# A minibinder for the helical face of a KfrA protein

The binder covers a helical surface where leucine and isoleucine side chains lie among charged glutamates and arginines. This surface belongs to the target, a KfrA N-terminal DNA-binding domain-containing protein from Rhodospirillales.

Target sequence: MGKDVTQIIAAGTALETAGKPVNGTALRRALGGEGRPDALLRVWETHKQTQTARPAALGPLIEQALSALRQPLEQLAEASWTGASDGLAARARELEAQLREAEEELGATIDRYDRAGAHATARIADLESALAAAHNQHQAERQVLQDKVRVLEEQLTARDDERQTVRALADLLPMLQQAVAAHPPSPDGDGKTKRRRSRRAQTNKRTVGSPLLDAITASTAVGPSAAPP

Starting binder: SDWRRAFRRIVEESSPEELEEAIVELFRELLSSGERLDVDEIIDFLRSIPDLPISDTRRLRIFRRLLRALRDSLAS

Folding the sequences together gives this model.
Amino acid sequence: MGKDVTQIIAAGTALETAGKPVNGTALRRALGGEGRPDALLRVWETHKQTQTARPAALGPLIEQALSALRQPLEQLAEASWTGASDGLAARARELEAQLREAEEELGATIDRYDRAGAHATARIADLESALAAAHNQHQAERQVLQDKVRVLEEQLTARDDERQTVRALADLLPMLQQAVAAHPPSPDGDGKTKRRRSRRAQTNKRTVGSPLLDAITASTAVGPSAAPP
Amino acid sequence: SDWRRAFRRIVEESSPEELEEAIVELFRELLSSGERLDVDEIIDFLRSIPDLPISDTRRLRIFRRLLRALRDSLAS
Repeated sequence: MGKDVTQIIAAGTALETAGKPVNGTALRRALGGEGRPDALLRVWETHKQTQTARPAALGPLIEQALSALRQPLEQLAEASWTGASDGLAARARELEAQLREAEEELGATIDRYDRAGAHATARIADLESALAAAHNQHQAERQVLQDKVRVLEEQLTARDDERQTVRALADLLPMLQQAVAAHPPSPDGDGKTKRRRSRRAQTNKRTVGSPLLDAITASTAVGPSAAPP
Repeated sequence: SDWRRAFRRIVEESSPEELEEAIVELFRELLSSGERLDVDEIIDFLRSIPDLPISDTRRLRIFRRLLRALRDSLAS
């Protein structure tokens, strides 16, 4: 039904890399046309919010720190090697203090990374929970619809059975009419008794005849089961 | 140059728990080898930390420990 979060993020990243706008319609197109555009965009926007809150890339931070450390290290190494002992201890203490400050700043940066990671983990757990809930709701709705389809199919089958009965009776009517015409009633010796009973049976139309006969007559003009799908 | 081969071996063979200690010890060996501080080798070692196949937080912890090891070597 829906796409998982990883697939949505991959589609948005691909659009971004290609320099294309990332909107709900573009995400849906990239995902094969499935999913609601606003829901897809919401997942992408949440991802961008999380990405924006990420700490600065580690490589540039380390290069900046190394740039600041290179010259003091070279100066100390030169002074130590050449035996320029005056001020060597002062230079070492200054570099030691500089390194201590860098260690403290890295500690603060590590704390920020830990908090960002905890936040991202919590956010992922929330999204996974919401996705599971949406999936469960969809499955429940699908079951309700499947039950309705089953009931409607049973009703259609019953209606088709009724129509087949009416059609079968309508098909028999010309054959019965032809048989009556081919074998006229016997002349009256026994026929008077047969005529009286035949006449009584015809006058008993109230219980047998009108709705069924009307249905037979109407069925030659109406064939809803013959309609195409 | 020897540290580069050992560094690669540590990365390939160590668990993430063992990786940090092994890298710090290798750096201490680098700092204690030779007659003078080899600043180019120290900087190259520190530049290798962002490339480790571990989380950014672990990379930062290792880097911080390397700076502490460097500071300690200056006190001696």

The binder meets it with helices 3 and 4 and the loop before helix 3. All structures and binding effects here are predictions, and experiments might show otherwise. Each candidate makes one or more changes to the template, the best binder so far, and is compared with it.

## Helices 3 and 4

What does V39R do in helix 3?

Result: The modelled interaction gets much weaker. Binder Val39 rests against target Leu73 and Glu74, but the arginine version cannot be placed reliably. A long, charged side chain may fit poorly here, despite the nearby glutamate.

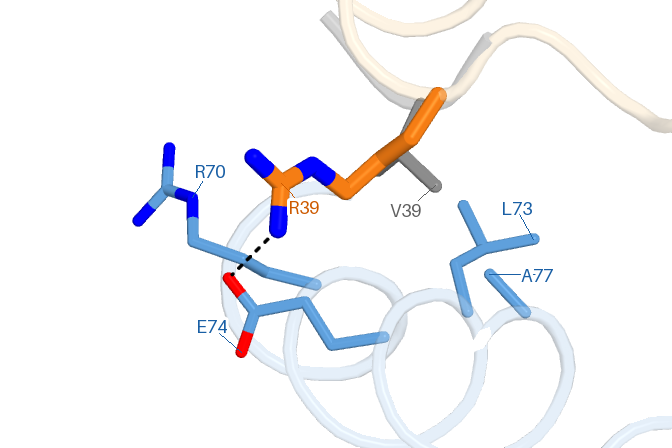
V39R beside target Arg70, Leu73, Glu74 and Ala77, with the old side chain gray, the new one orange and target residues blue. Only one of the repeated predictions is pictured each time, with dashes for its possible hydrogen bonds; some don't hold up in repeat predictions, and the text doesn't count them.

How does D56E, in helix 4, fare?

Result: Predicted strength stays about the same. Binder Asp56 touches target Leu58 and Tyr113, whereas the longer glutamate hydrogen-bonds to Tyr113. The trade appears even, and the template keeps aspartate.

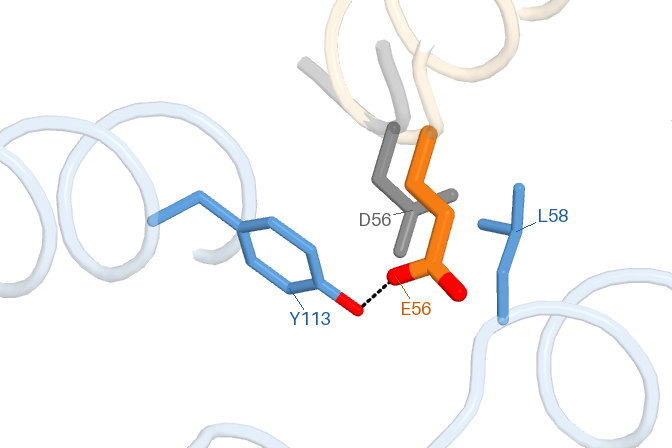
D56E with target Leu58 and Tyr113.

What follows from T57S+R71V, both in helix 4?

Result: This pair leaves the modelled interaction far weaker, with no dependable binding geometry. Binder Thr57 only grazes the target, while Arg71 lies against target Glu96, Leu99 and Arg100 and forms a salt bridge with Glu103. Losing the arginine is the likelier cause, though neither change is tested alone.

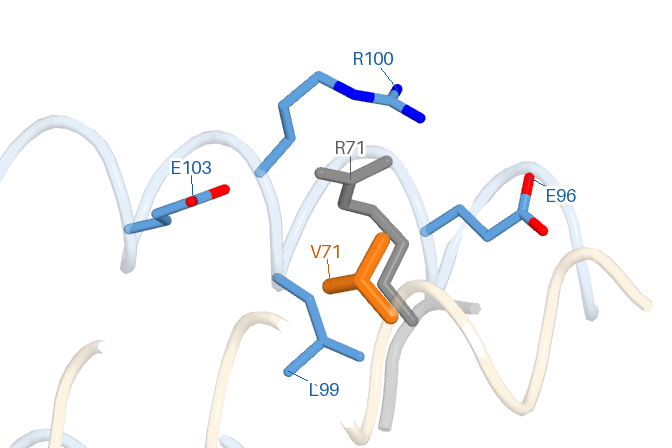
R71V with target Glu96, Leu99, Arg100 and Glu103.

What happens with R64M, midway along helix 4?

Result: The modelled interaction weakens. Binder Arg64 presses against target Glu103 and Leu106 and hydrogen-bonds to the Glu103 backbone. Methionine's side chain cannot donate that bond, which may matter, although this candidate's placement is uncertain.

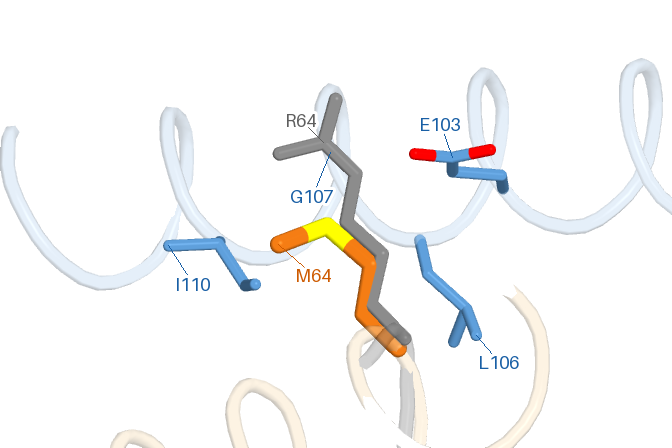
R64M with target Glu103, Leu106, Gly107 and Ile110.

What is the effect of P50E in helix 3?

Result: The modelled interaction gets stronger, and P50E enters the template. Glutamate keeps proline's contact with target Ile62 and also reaches Glu63, despite their like charges. Binder Leu60 gains target Ile62, while some packing against target Leu58 and Tyr113 disappears. Removing proline's backbone constraint may help the helix settle, but the contacts offer no clear explanation.

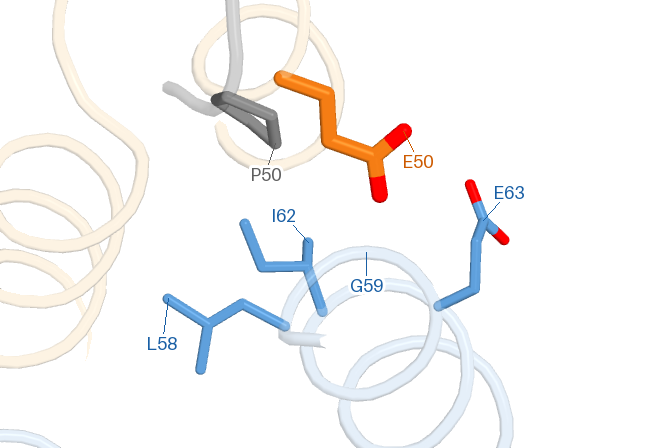
P50E with target Leu58, Gly59, Ile62 and Glu63.

How does this template respond to R64L in helix 4?

Result: The predicted interaction is much weaker. Leucine still touches target Glu103, but loses arginine's backbone hydrogen bond and its contacts with target Leu106 and Gly107. A shorter, purely hydrophobic side chain seems unable to do both jobs.

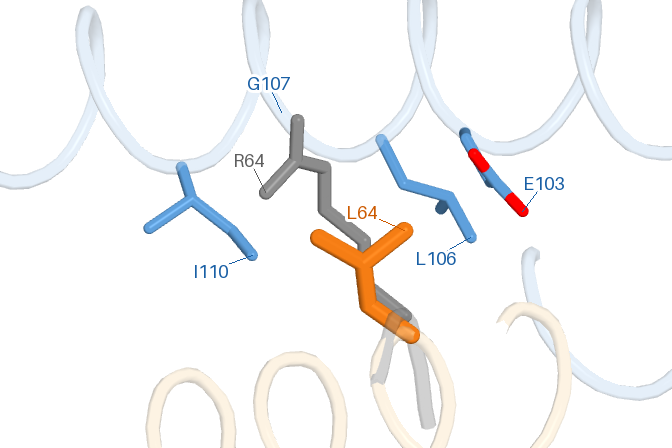
R64L with target Glu103, Leu106, Gly107 and Ile110.

What about E50Y+R61Q, in helices 3 and 4 respectively?

Result: Together they greatly weaken the modelled interaction. Binder Tyr50 keeps target Ile62 and swaps Glu63 for Gly59. Neutral Gln61 in the binder still touches target Ile110 but lacks arginine's salt bridge to Asp114. That loss is a plausible cause, though the tyrosine could also contribute.

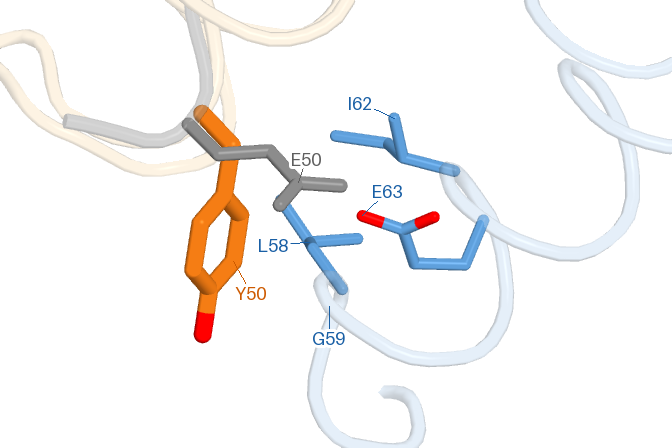
E50Y with target Leu58, Gly59, Ile62 and Glu63.

What does the charge reversal E50R do in helix 3?

Result: The modelled interaction holds roughly level, so binder Glu50 stays. Arginine turns the like-charge pairing with target Glu63 into a salt bridge and touches Gly59, but binder positions 50 and 60 both lose target Ile62. Better charge matching may be offset by that lost packing.

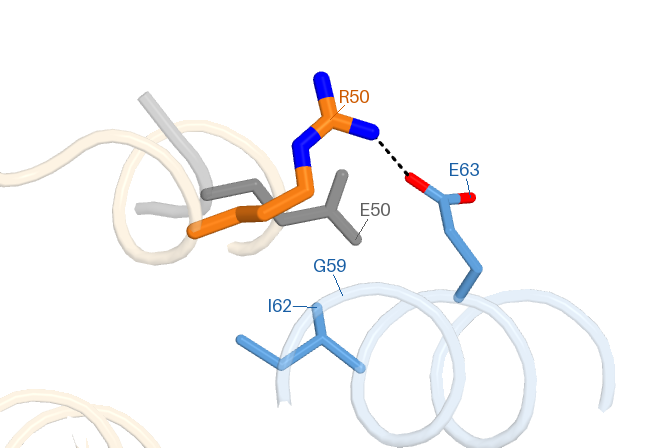
E50R with target Gly59, Ile62 and Glu63.

## The hydrophobic center and its surroundings

How does F63I+R71V, along helix 4, turn out?

Result: A far weaker interaction is predicted, and the binder has no reliable placement. In the template, Phe63 spans target Ile62, Ala65, Leu66 and Leu106, a space isoleucine may underfill. Valine again removes the charge that pairs with target Glu103. Both candidates containing R71V fare badly, but neither isolates it.

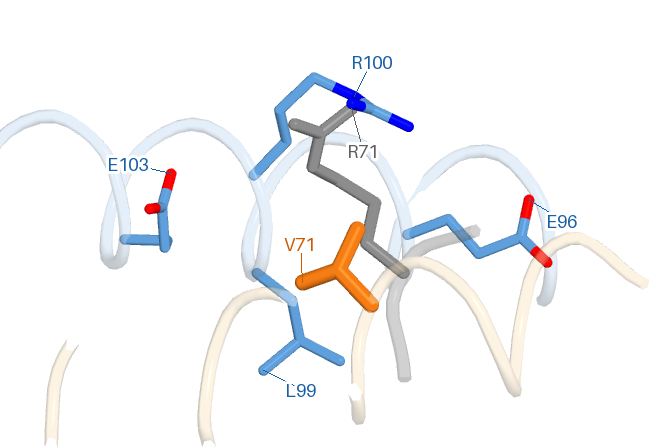
R71V with target Glu96, Leu99, Arg100 and Glu103.

What comes of L67F in helix 4?

Result: The modelled interaction gets weaker. Binder Leu67 touches target Leu99, and phenylalanine additionally reaches Leu69, Ala102 and Leu106. Elsewhere, binder Arg47 loses target Leu66, and binder Leu60 shifts from target Ile62 to Thr109 and Tyr113. The ring may gain local contacts at the expense of the overall fit.

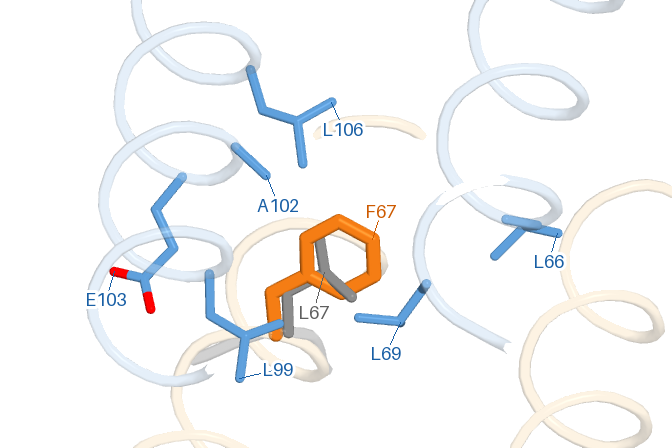
L67F with target Leu66, Leu69, Leu99, Ala102, Glu103 and Leu106.

What does S32R do in helix 2?

Result: Predicted binding is essentially unchanged, and the template keeps serine. Neither side chain makes lasting contact with the target, so the added charge probably has no partner there.

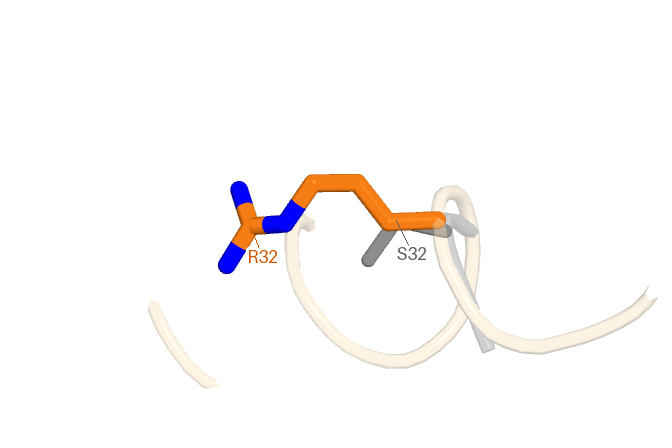
S32R, with no target residue near enough to draw.

How does V39P+L67M, spanning helices 3 and 4, fare?

Result: This candidate has a weaker modelled interaction. Binder Pro39 keeps valine's contacts and adds target Ala77, while binder Met67 adds target Leu69 and Glu103. However, binder Phe63 loses target Ala65 and Leu66. Disturbed central packing may outweigh the gains, and either change could be responsible.

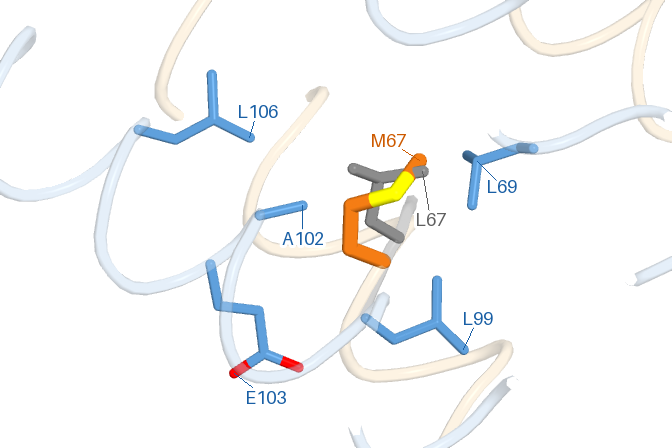
L67M with target Leu69, Leu99, Ala102, Glu103 and Leu106.

## The interface rim and helix 4

What happens with L37Y, in the loop before helix 3?

Result: The modelled interaction is about as strong as before, so leucine stays. Tyrosine touches target Leu76 instead of Ala77, apparently exchanging one hydrophobic contact for a comparable one.

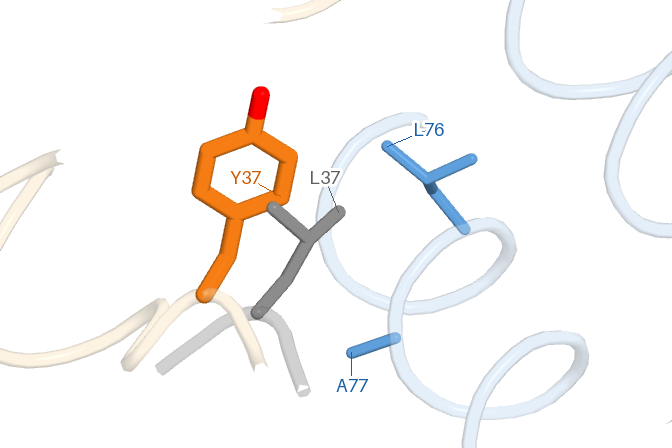
L37Y with target Leu76 and Ala77.

What is the effect of R59A in helix 4?

Result: It strengthens the modelled interaction and joins the template. Binder Arg59 has no steady partner at this stage, whereas alanine sits against target Leu58. Binder Ile43, Arg47 and Ile49 also gain packing with target Leu66, Glu63 and Ile62, respectively, although binder Leu60 loses Ile62. A small, helix-favoring residue may let helix 3 seat more closely.

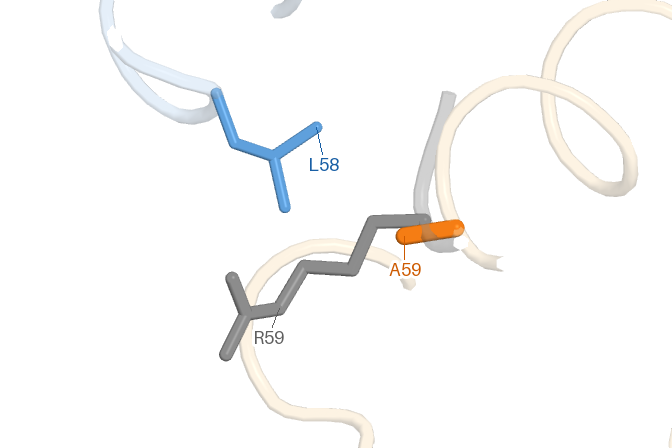
R59A with target Leu58.

What follows from L30Y+A75S, in helices 2 and 4?

Result: The modelled interaction gets stronger, and both changes carry forward. Neither position steadily touches the target before or after. Binder Ile42 gains target Leu73 as binder Leu70 loses it, and binder Ile43 leaves target Arg70. These shifts do not explain the gain, and neither change can be credited alone.

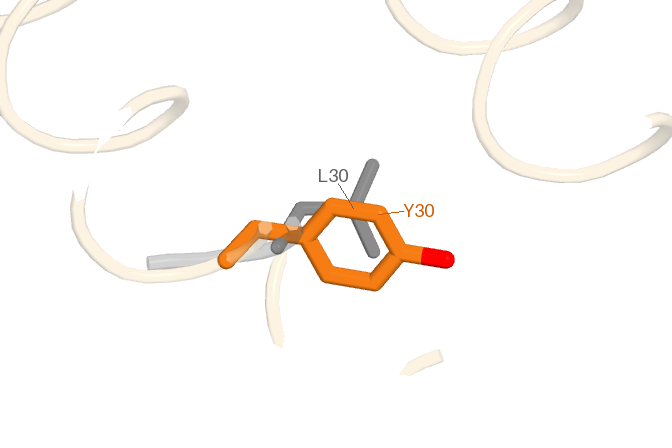
L30Y, with no target residue near enough to draw.

How does R64N, in helix 4, turn out?

Result: The predicted interaction becomes weaker, so arginine stays. Asparagine retains the packing and backbone hydrogen bond with target Glu103 but loses Leu106, Gly107 and Ile110. Taken with methionine and leucine, this suggests that the site needs both arginine's reach and its hydrogen bonding.

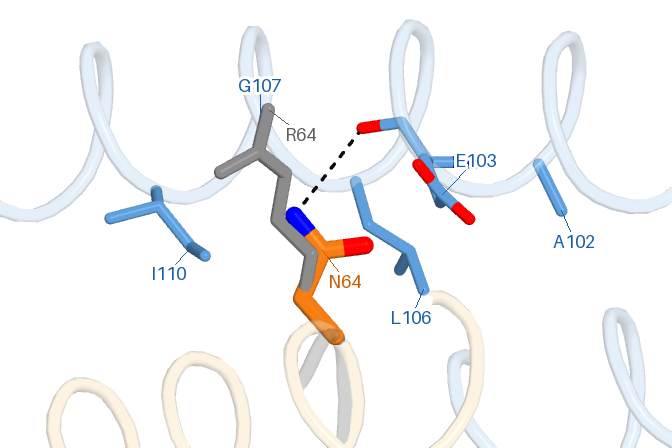
R64N with target Ala102, Glu103, Leu106, Gly107 and Ile110.

## The whole interface

The best design carries L30Y+P50E+R59A+A75S, and its modelled interaction is much stronger than the starting binder's.

Final binder: SDWRRAFRRIVEESSPEELEEAIVELFREYLSSGERLDVDEIIDFLRSIEDLPISDTRALRIFRRLLRALRDSLSS

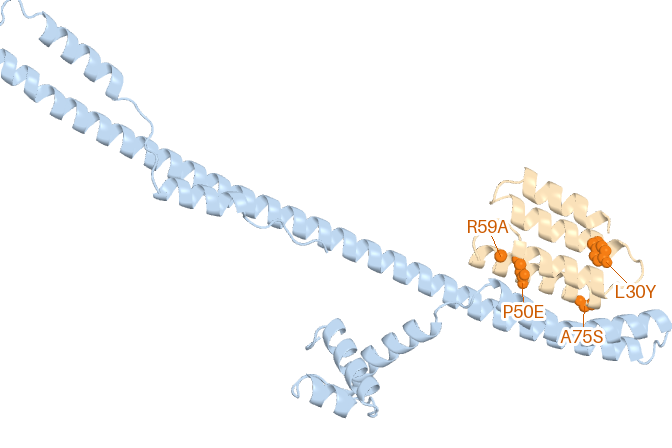
The final complex, with the target pale blue, the binder pale orange and side chains that differ from the start as orange spheres.

The predictions favor a hydrophobic stripe across two binder helices. Val39, Ile42, Ile43, Leu46 and Ile49 cover target Leu73, Leu66 and Ile62. Binder Leu60, Phe63 and Leu67 bridge the target's two helical stretches, and binder Leu70 and Leu74 extend the stripe to target Leu99 and Leu95.

Complementary charges border this stripe: binder Asp40 pairs with target Arg70, binder Arg47 with target Glu63, binder Arg61 with target Asp114, and binder Arg68 and Arg71 with target Glu103. Binder Arg64 has the most direct support, outperforming every replacement tried.

Elsewhere on the binder, the predictions favor small alanine at 59, glutamate at 50 (with arginine comparable), and Tyr30 and Ser75 as a pair. They argue against arginine at 39, a bulky ring at 67, shorter side chains at 64 and, less certainly, giving up Arg61, Phe63 or Arg71.